Side-chain substitutions in a minibinder against an actinomycete response regulator

The target is a DNA-binding response regulator from Actinomycetes: MEREPDIKVVASTGVGAGSELIRTVLEYSPDVAVIDVDMHERESLLAATTIQEHLPECRTLLTARFARLATVRQSLASGLGGLVLKNSHPTQLGNAIRSVHEGRRVFDTELTLAAWGNTGCPLTEREMEILQLAAAGDDVKEIAVKLSLSPGTVRNYLATTVGKMNARNRLDAVRIASSSGWI

The starting binder has 72 residues: MREIYVIMIEPIPPDLSDAEVEAYIRERYGLSDLRLREKRPDELLFEAREAPVRVRRYEDGELILIVFRKFR

Structure prediction before any mutation:
């Protein structure tokens, strides 16, 4: 066996009134709660913050398929322990659990800096305009004409935007901004 | 401090029968001693050697797995 798990299954509970998940977590008082946010992001984030409010010794760690800036921003604002991607190396979940238990926060550094920007959108007004036009299908020359900029200036804005969002390319930047509701 | 108590909260595939839920949990968490202890209208309670495992069915038909684990 390549790796022996350190995790044992612990007793479950009956269902309580109100939020049954919160009741279960409070009753067992775990050291770490690992919460999948993919299907019920808002409810899962609310559950995570509620757990920390009622059980401050319990650290929360989110799992998701994608590292969305909105999720990271909300998690940082709420003081949550971190976020781990589901498709990461299998040992990364265990490492994250140990780290948050020790009081460290587990987020990508560049995403953390981007999430701490202005009012949760890391883009300037001009960067957002350029990205919105790119999302509508405009190429660099079309964007330049519409905004009265040079094509070189537009390319610099796009490169800055892609880097600032930690995106792989322009299409990825558009996808991230759209899913975050910025455009 | 050698053990970290962890609660795992995750959705599982919908439309699984009770036996398929049991098999899913057994394979995913390596629990060879898992048995269905009790079936309720909104909940399946499983028993394993170390601890029971709970699966909760929500109103929209989604199944949520709640597993308690110890971690080092």
């Amino acid at each position: 066996m390549e790796r022996e798990p350190d995790i044992k299954v612990v007793a479950s509970t009956g269902v309580g009134a109100g939020s049954e998940l919160i009741r279960t977590v409070l009753e067992y008082s775990p050291d770490v709660a690992v919460i999948d946010v993919d299907m019920h992001e808002r409810e899962s984030l609310l559950a995570a913050t509620t757990i920390q409010e009622h059980l401050p010794e319990c650290r929360t760690l989110l799992t998701a398929r994608f590292a969305r800036l909105a999720t990271v921003r909300q998690s940082l604002a709420s003081g949550l322990g971190g976020l781990v991607l589901k498709n990461s190396h299998p040992t990364q979940l265990g490492n994250a659990i140990r780290s948050v238990h020790e009081g460290r926060r587990v987020f990508d550094t560049e995403l953390t800096l981007a999430a701490w920007g202005n009012t949760g959108c890391p883009l300037t007004e001009r960067e957002m305009e350029i990205l919105q036009l790119a999302a509508a299908g405009d190429d660099v020359k079309e964007i330049a004409v519409k905004l009265s900029l040079s094509p070189g200036t537009v390319r610099n804005y796009l490169a800055t935007t892609v880097g600032k969002m930690n995106a792989r390319n322009r299409l990825d930047a558009v996808r991230i901004a759209s899913s975050s509701g910025w455009i | 401090m050698r053990e970290i108590y962890v609660i795992m909260i995750e959705p599982i595939p919908p439309d699984l029968s009770d036996a398929e839920v049991e098999a899913y949990i057994r394979e995913r968490y390596g629990l060879s001693d898992l048995r269905l202890r009790e079936k309720r209208p909104d909940e399946l309670l499983f028993e394993a050697r170390e601890a029971p495992v709970r699966v909760r069915r929500y109103e929209d038909g989604e199944l949520i797995l709640i597993v308690f684990r110890k971690f080092r």

The site centres on a target strand, Val32 to Asp36, which pairs with the binder's first strand through backbone hydrogen bonds from Tyr5, Ile7 and Ile9. Binder Ile4 and Phe71 rest on the target helix bearing Ile97, while binder Ile9 and Phe68 reach another bearing Leu21 and Tyr28. All structures and binding effects here come from computation rather than measurement. Each design is made from, and compared with, the best so far, called the parent sequence.

1. This design has glutamine in place of Glu3 and Asp60, asparagine in place of Arg54 and isoleucine in place of Phe71. Originally, Glu3 grazes target Asp31, Arg54 meets target Ser12, Phe71 covers target Gly94 and Ile97, and Asp60 has no lasting contact. The binder ends up with about the same predicted affinity. Asn54 forms backbone hydrogen bonds with target Ile7 and Val9, perhaps offsetting losses elsewhere, while Ile71 keeps only Ile97.

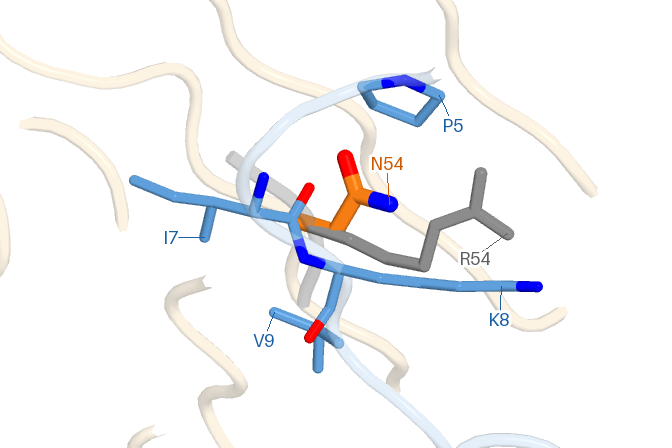
Asparagine (orange) in place of Arg54 (gray) near target Ile7, Lys8 and Val9 (blue), with the old binder overlaid on the new pose. Dashes in these pictures mark polar contacts in a single prediction; the text counts only contacts that most of the models share.

2. Alanine stands in place of Arg72, whose backbone hydrogen-bonds to target Arg98. The variant is predicted to associate about as readily as the parent sequence. The pose shifts but the bond survives, suggesting that the arginine side chain is dispensable.

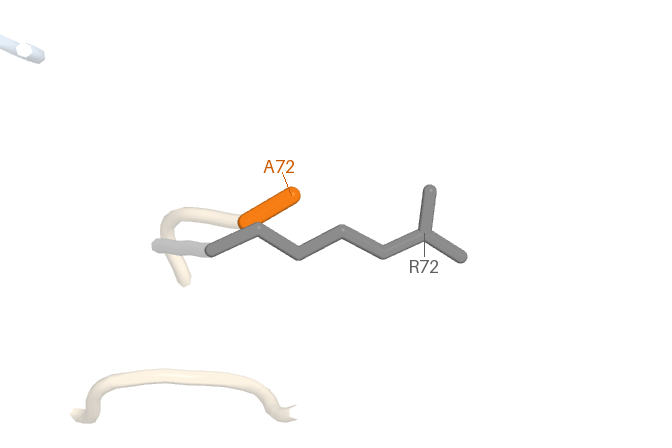
Alanine in place of Arg72, with the old binder overlaid on the new pose and no target residue near enough to draw.

3. With tryptophan in place of Lys70, which brushes target Asp6 and Ile7, modelled binding is probably indistinguishable from that of the parent sequence. The binder shifts, bringing its Tyr5 against target Tyr28. The tryptophan finds no stable partner, which may be why its bulk adds nothing.

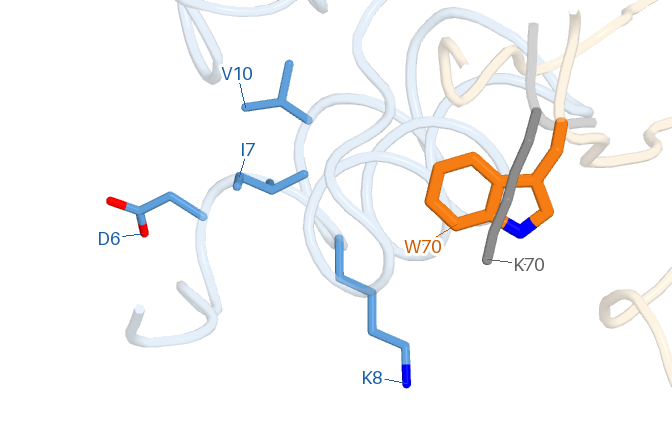
Tryptophan in place of Lys70, with target Asp6, Ile7, Lys8 and Val10.

4. Isoleucine goes in place of Arg56, which forms a salt bridge with target Glu20. The computed change is probably neutral. The pose moves and Ile56 makes no lasting contact, so the bridge appears to contribute little.

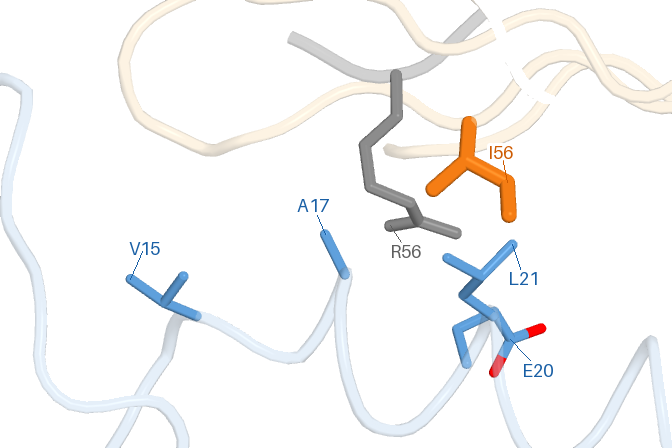
Isoleucine in place of Arg56, with target Val15, Ala17, Glu20 and Leu21.

5. With valine in place of Arg56, again the partner of target Glu20, the design is predicted to bind much like the parent sequence. In a shifted pose, Val56 touches target Ala17 and Glu20, binder Arg54 hydrogen-bonds to target Thr24, and binder Ile66 meets target Leu21. These contacts bring no evident net gain, and the starting binder remains the parent sequence.

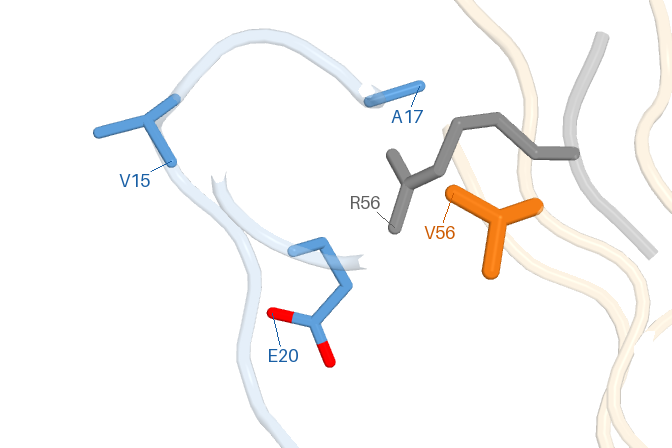
Valine in place of Arg56, with target Val15, Ala17 and Glu20.

6. Phenylalanine stands in place of Pro11, a first-strand residue lying against target Asp36 and Met39. The variant is predicted to associate far more readily and becomes the parent sequence. The pose adjusts, and the ring lies against target His40 and Glu43. A large aromatic side chain plausibly covers surface beyond proline's reach, although releasing proline's backbone constraint may also help.

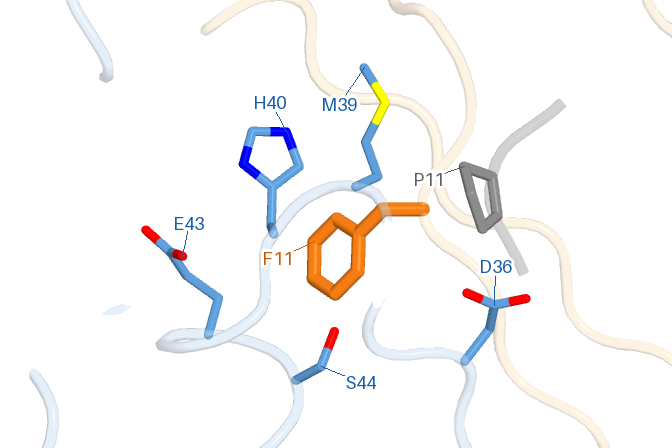
Phenylalanine in place of Pro11, with target Asp36, Met39, His40 and Glu43.

7. This design has phenylalanine in place of Ile7, valine in place of Ile9 and Phe68, and glutamate in place of Arg54. Beforehand, Ile7 touches target Val25, Tyr28, Pro30 and Ala33, Ile9 target Leu21 and Ile35, and Phe68 target Thr24 and Tyr28; Arg54 hydrogen-bonds to that threonine. Predicted binding is far looser. Strand pairing persists, but the pose shifts, with Glu54 and Val68 moving to target Val10 and Lys8. Poorer packing along the helix is a likely cause, though no substitution is isolated.

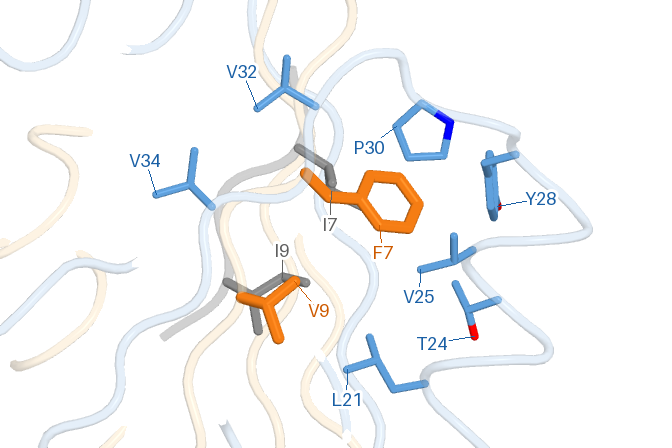
Phenylalanine in place of Ile7 and valine in place of Ile9, with target Leu21, Thr24, Val25, Tyr28 and Pro30.

8. Threonine goes in place of Val6, glutamine in place of Phe11, and arginine in place of Tyr58 and Phe71. On the target, Val6 contacts Val32 and Ile97; Phe11, His40 and Glu43; Tyr58, Gly16, Ala17 and Glu20; and Phe71, Gly94 and Ile97. This is expected to be a far worse binder. No reliable bound arrangement emerges, possibly because so much hydrophobic surface turns polar at once.

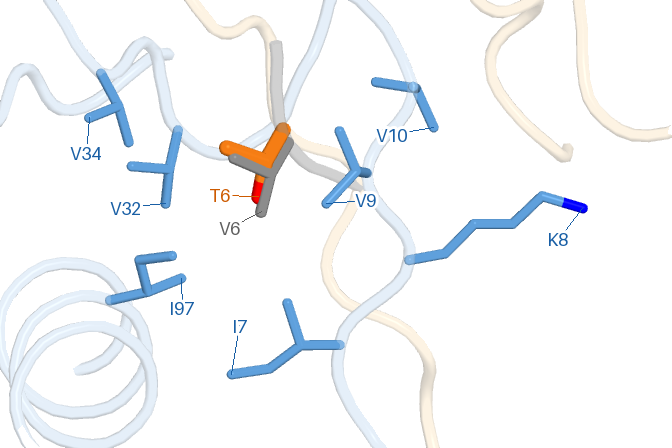
Threonine in place of Val6, with target Val9, Val32, Val34 and Ile97.

9. With phenylalanine in place of Met8, which rests on target Val34, the binder ends up weaker in the prediction. The ring keeps Val34 and adds target Leu93, but the pose shifts. In this parent sequence, accommodating the rigid ring may cost more than the added contact returns.

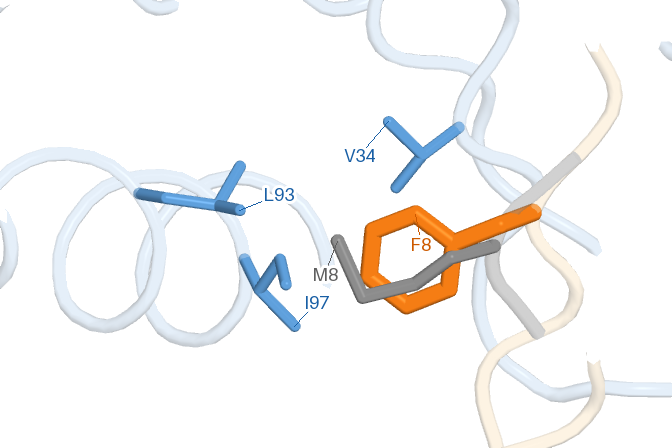
Phenylalanine in place of Met8, with target Val34, Leu93 and Ile97.

10. Leucine stands in place of Asp15, a loop residue with no persistent target contact. The variant is predicted to associate less readily than the parent sequence. Leucine finds no partner either, and the contacts do not explain the loss.

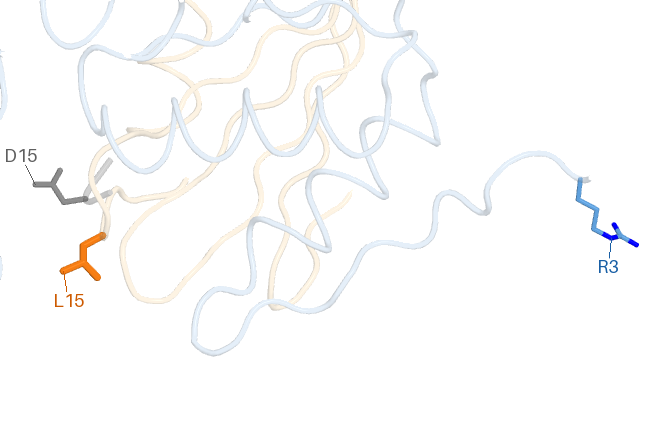
Leucine in place of Asp15, with target Arg3.

11. This design has tyrosine in place of Phe11, lysine in place of Pro52, leucine in place of Arg56 and phenylalanine in place of Ile66. Beforehand, Phe11 meets target His40 and Glu43, Pro52 lacks a steady partner, Arg56 grazes target Glu20, and Ile66 touches target Leu21. Predicted binding is tighter, and all four substitutions pass into the parent sequence. Tyr11 keeps the same partners and Leu56 remains marginal, while Lys52 reaches target Tyr28 and Phe66 spans target Leu21 and Thr24. Binder Arg54 gains a salt bridge with target Glu27. Fuller coverage of this helix may explain the joint gain.

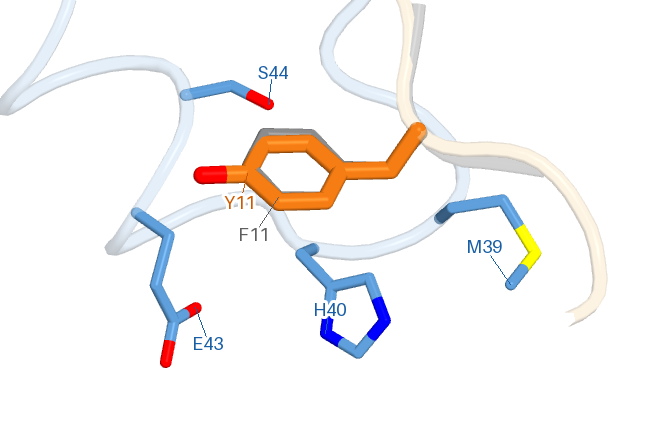
Tyrosine in place of Phe11, with target Met39, His40, Glu43 and Ser44.

12. Glutamine goes in place of Ile7, which sits against target Tyr28, Pro30 and Ala33, and lysine in place of Glu10, which lies beside the like-charged target Asp36. The prediction is a worse binder. Lys10 forms a salt bridge with Asp36 but also approaches target Lys86. Gln7 keeps its backbone bonds yet packs only against Pro30, so lost hydrophobic contact may outweigh any electrostatic benefit.

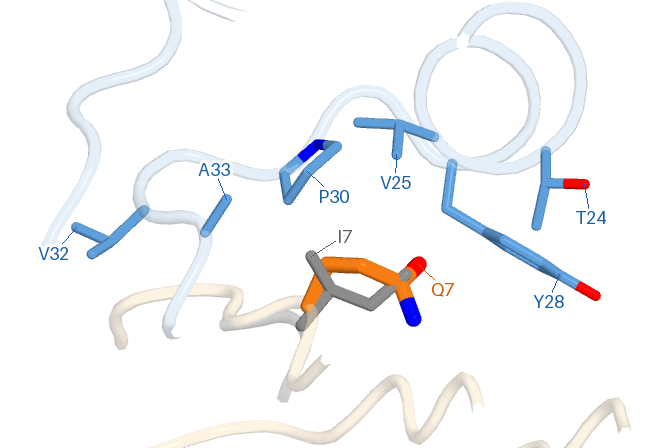
Glutamine in place of Ile7, with target Tyr28, Pro30, Val32 and Ala33.

13. Glutamine stands in place of Glu10, beside target Asp36, and tryptophan in place of Phe66, on target Leu21 and Thr24. The binder ends up far weaker in the model. Gln10 stays against Asp36 and Trp66 adds target Glu20, but the pose shifts, parting binder Ile7 from target Tyr28 and binder Ile9 from target Ile35. The larger ring may disturb first-strand packing, although its effect is not isolated.

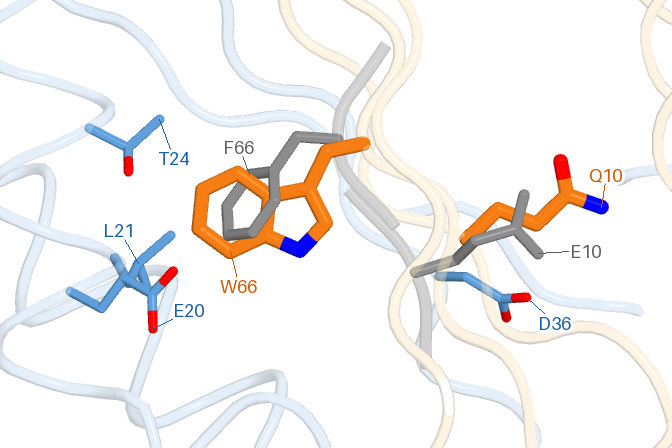
Tryptophan in place of Phe66 and glutamine in place of Glu10, with target Glu20, Leu21, Thr24 and Asp36.

14. This design has arginine in place of Ile4, threonine in place of Tyr58, alanine in place of Phe66 and proline in place of Phe71. On the target, Ile4 contacts Asp31, Ile97, Arg98 and His101; Tyr58, Ala17 and Glu20; Phe66, Leu21 and Thr24; and Phe71, Gly94, Ile97 and Arg98. The variant is predicted to associate far less readily. Arg4 keeps His101 but faces the positive Arg98, Thr58 only skims target Gly16, and Ala66 and Pro71 lose contact. Stripping packing from both helices probably accounts for the decline.

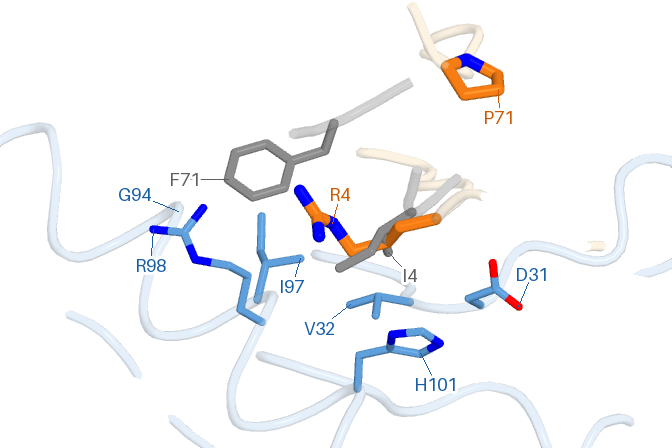
Arginine in place of Ile4 and proline in place of Phe71, with target Gly94, Ile97, Arg98 and His101.

15. Phenylalanine goes in place of Met8, on target Val34, and methionine in place of Tyr58, which touches target Ala17 and Glu20 and hydrogen-bonds to the Ala17 backbone. Computed binding is tighter, and this becomes the parent sequence. Both positions keep their packing partners, without the hydrogen bond, and binder Val6 gains target Val32 and Val34. Since Phe8 alone is unfavourable in design 9, the gain may reflect the flexible Met58, the substitutions inherited since, or their combination with Phe8.

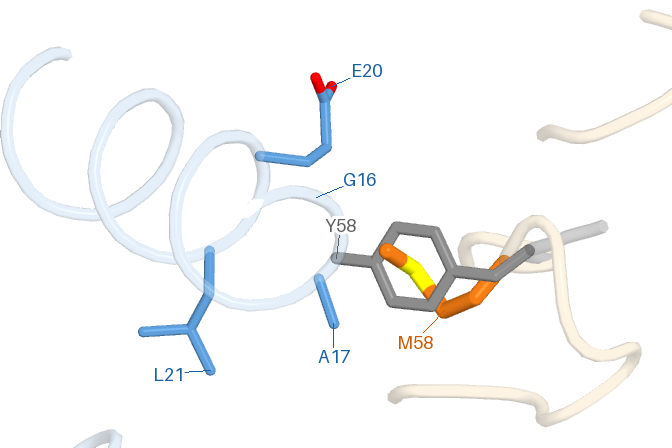
Methionine in place of Tyr58, with target Gly16, Ala17, Glu20 and Leu21.

16. Glycine in place of Lys52, which leans on target Tyr28, is predicted to be a roughly neutral change and is not retained. Gly52 makes no lasting contact, and binder Arg54 trades its hydrogen bond to target Thr24 for packing. The lysine contact therefore seems peripheral.

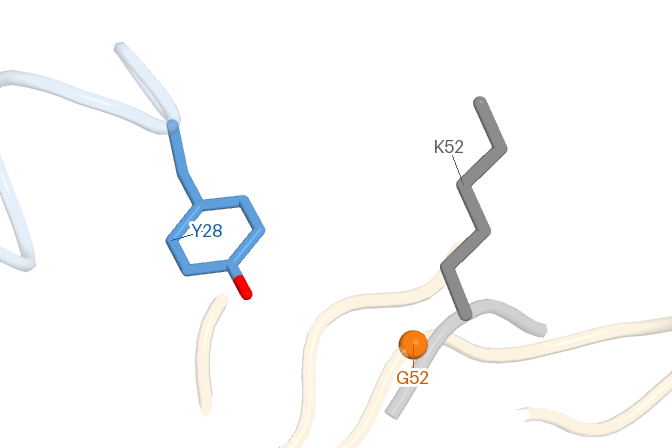
Glycine in place of Lys52, with target Tyr28.

17. With glutamine in place of Glu10, beside target Asp36, and lysine in place of Phe66, on target Leu21 and Thr24, the binder is expected to end up weaker. Lys66 forms a salt bridge with target Glu27, and Gln10 hydrogen-bonds to target Asp36 and the backbone of target Thr13 and Val15. In this altered pose, binder Ile4 leaves target Asp31 and Ile97. The new polar bonds apparently fail to repay the lost packing.

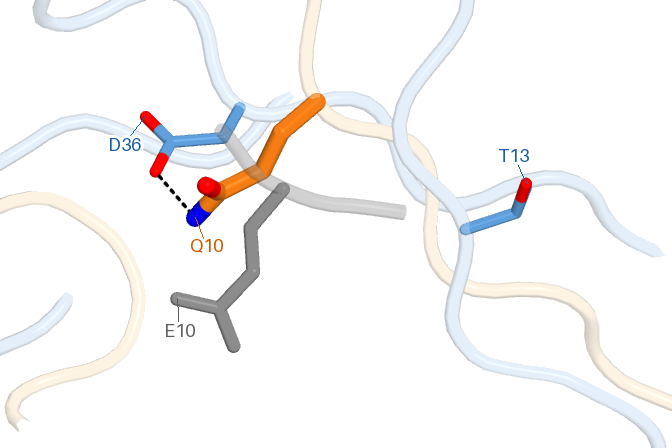
Glutamine in place of Glu10, with target Thr13 and Asp36.

18. Glycine stands in place of Phe8, which covers target Val34. The variant is predicted to associate less readily than the parent sequence. Gly8 scarcely reaches Val34, and binder Ile4 loses target Ile97. Removing the side chain probably both uncovers hydrophobic surface and loosens the pairing strand.

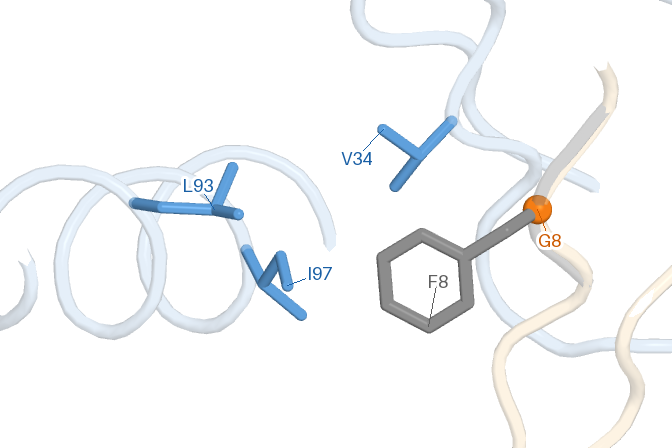
Glycine in place of Phe8, with target Val34, Leu93 and Ile97.

Design 15 is the best overall, with a confidently modelled interface and far better predicted binding than the starting binder. It carries Phe8, Tyr11, Lys52, Leu56, Met58 and Phe66: MREIYVIFIEYIPPDLSDAEVEAYIRERYGLSDLRLREKRPDELLFEAREAKVRVLRMEDGELILFVFRKFR

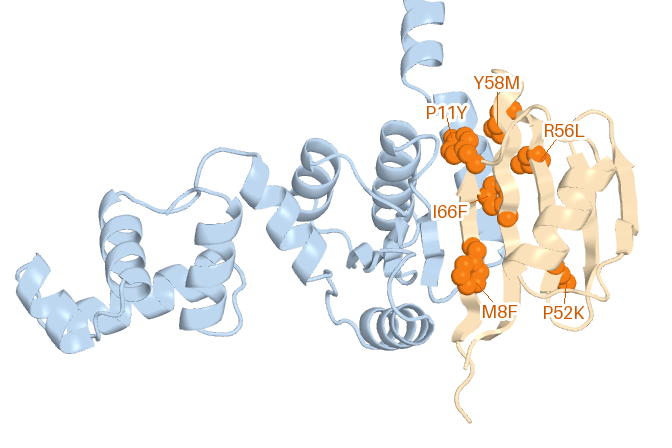
The whole final complex, with the target pale blue, the binder pale orange and side chains that differ from the start as orange spheres.

The predictions favour a binder that pairs its first strand with target Val32 to Asp36 and surrounds that pairing with hydrophobic side chains. The clearest single gain is an aromatic ring at binder position 11, against target His40 and Glu43. Position 8 favours a substantial nonpolar side chain over target Val34, though the merit of phenylalanine over methionine may depend on its surroundings.

Evidence from combined substitutions is less direct. It favours isoleucine at binder positions 7 and 9, binder Ile4 and Phe71 around target Ile97, and binder Met58, Phe66 and Phe68 along the target surface from Ala17 to Pro30. Positions 52, 56, 70 and 72 tolerate the replacements tried. The predictions disfavour glycine at 8, leucine at 15, and combinations that make the packing residues small or polar or put tryptophan at 66. Neither design that gains a salt bridge while giving up packing at 7 or 66 improves predicted binding.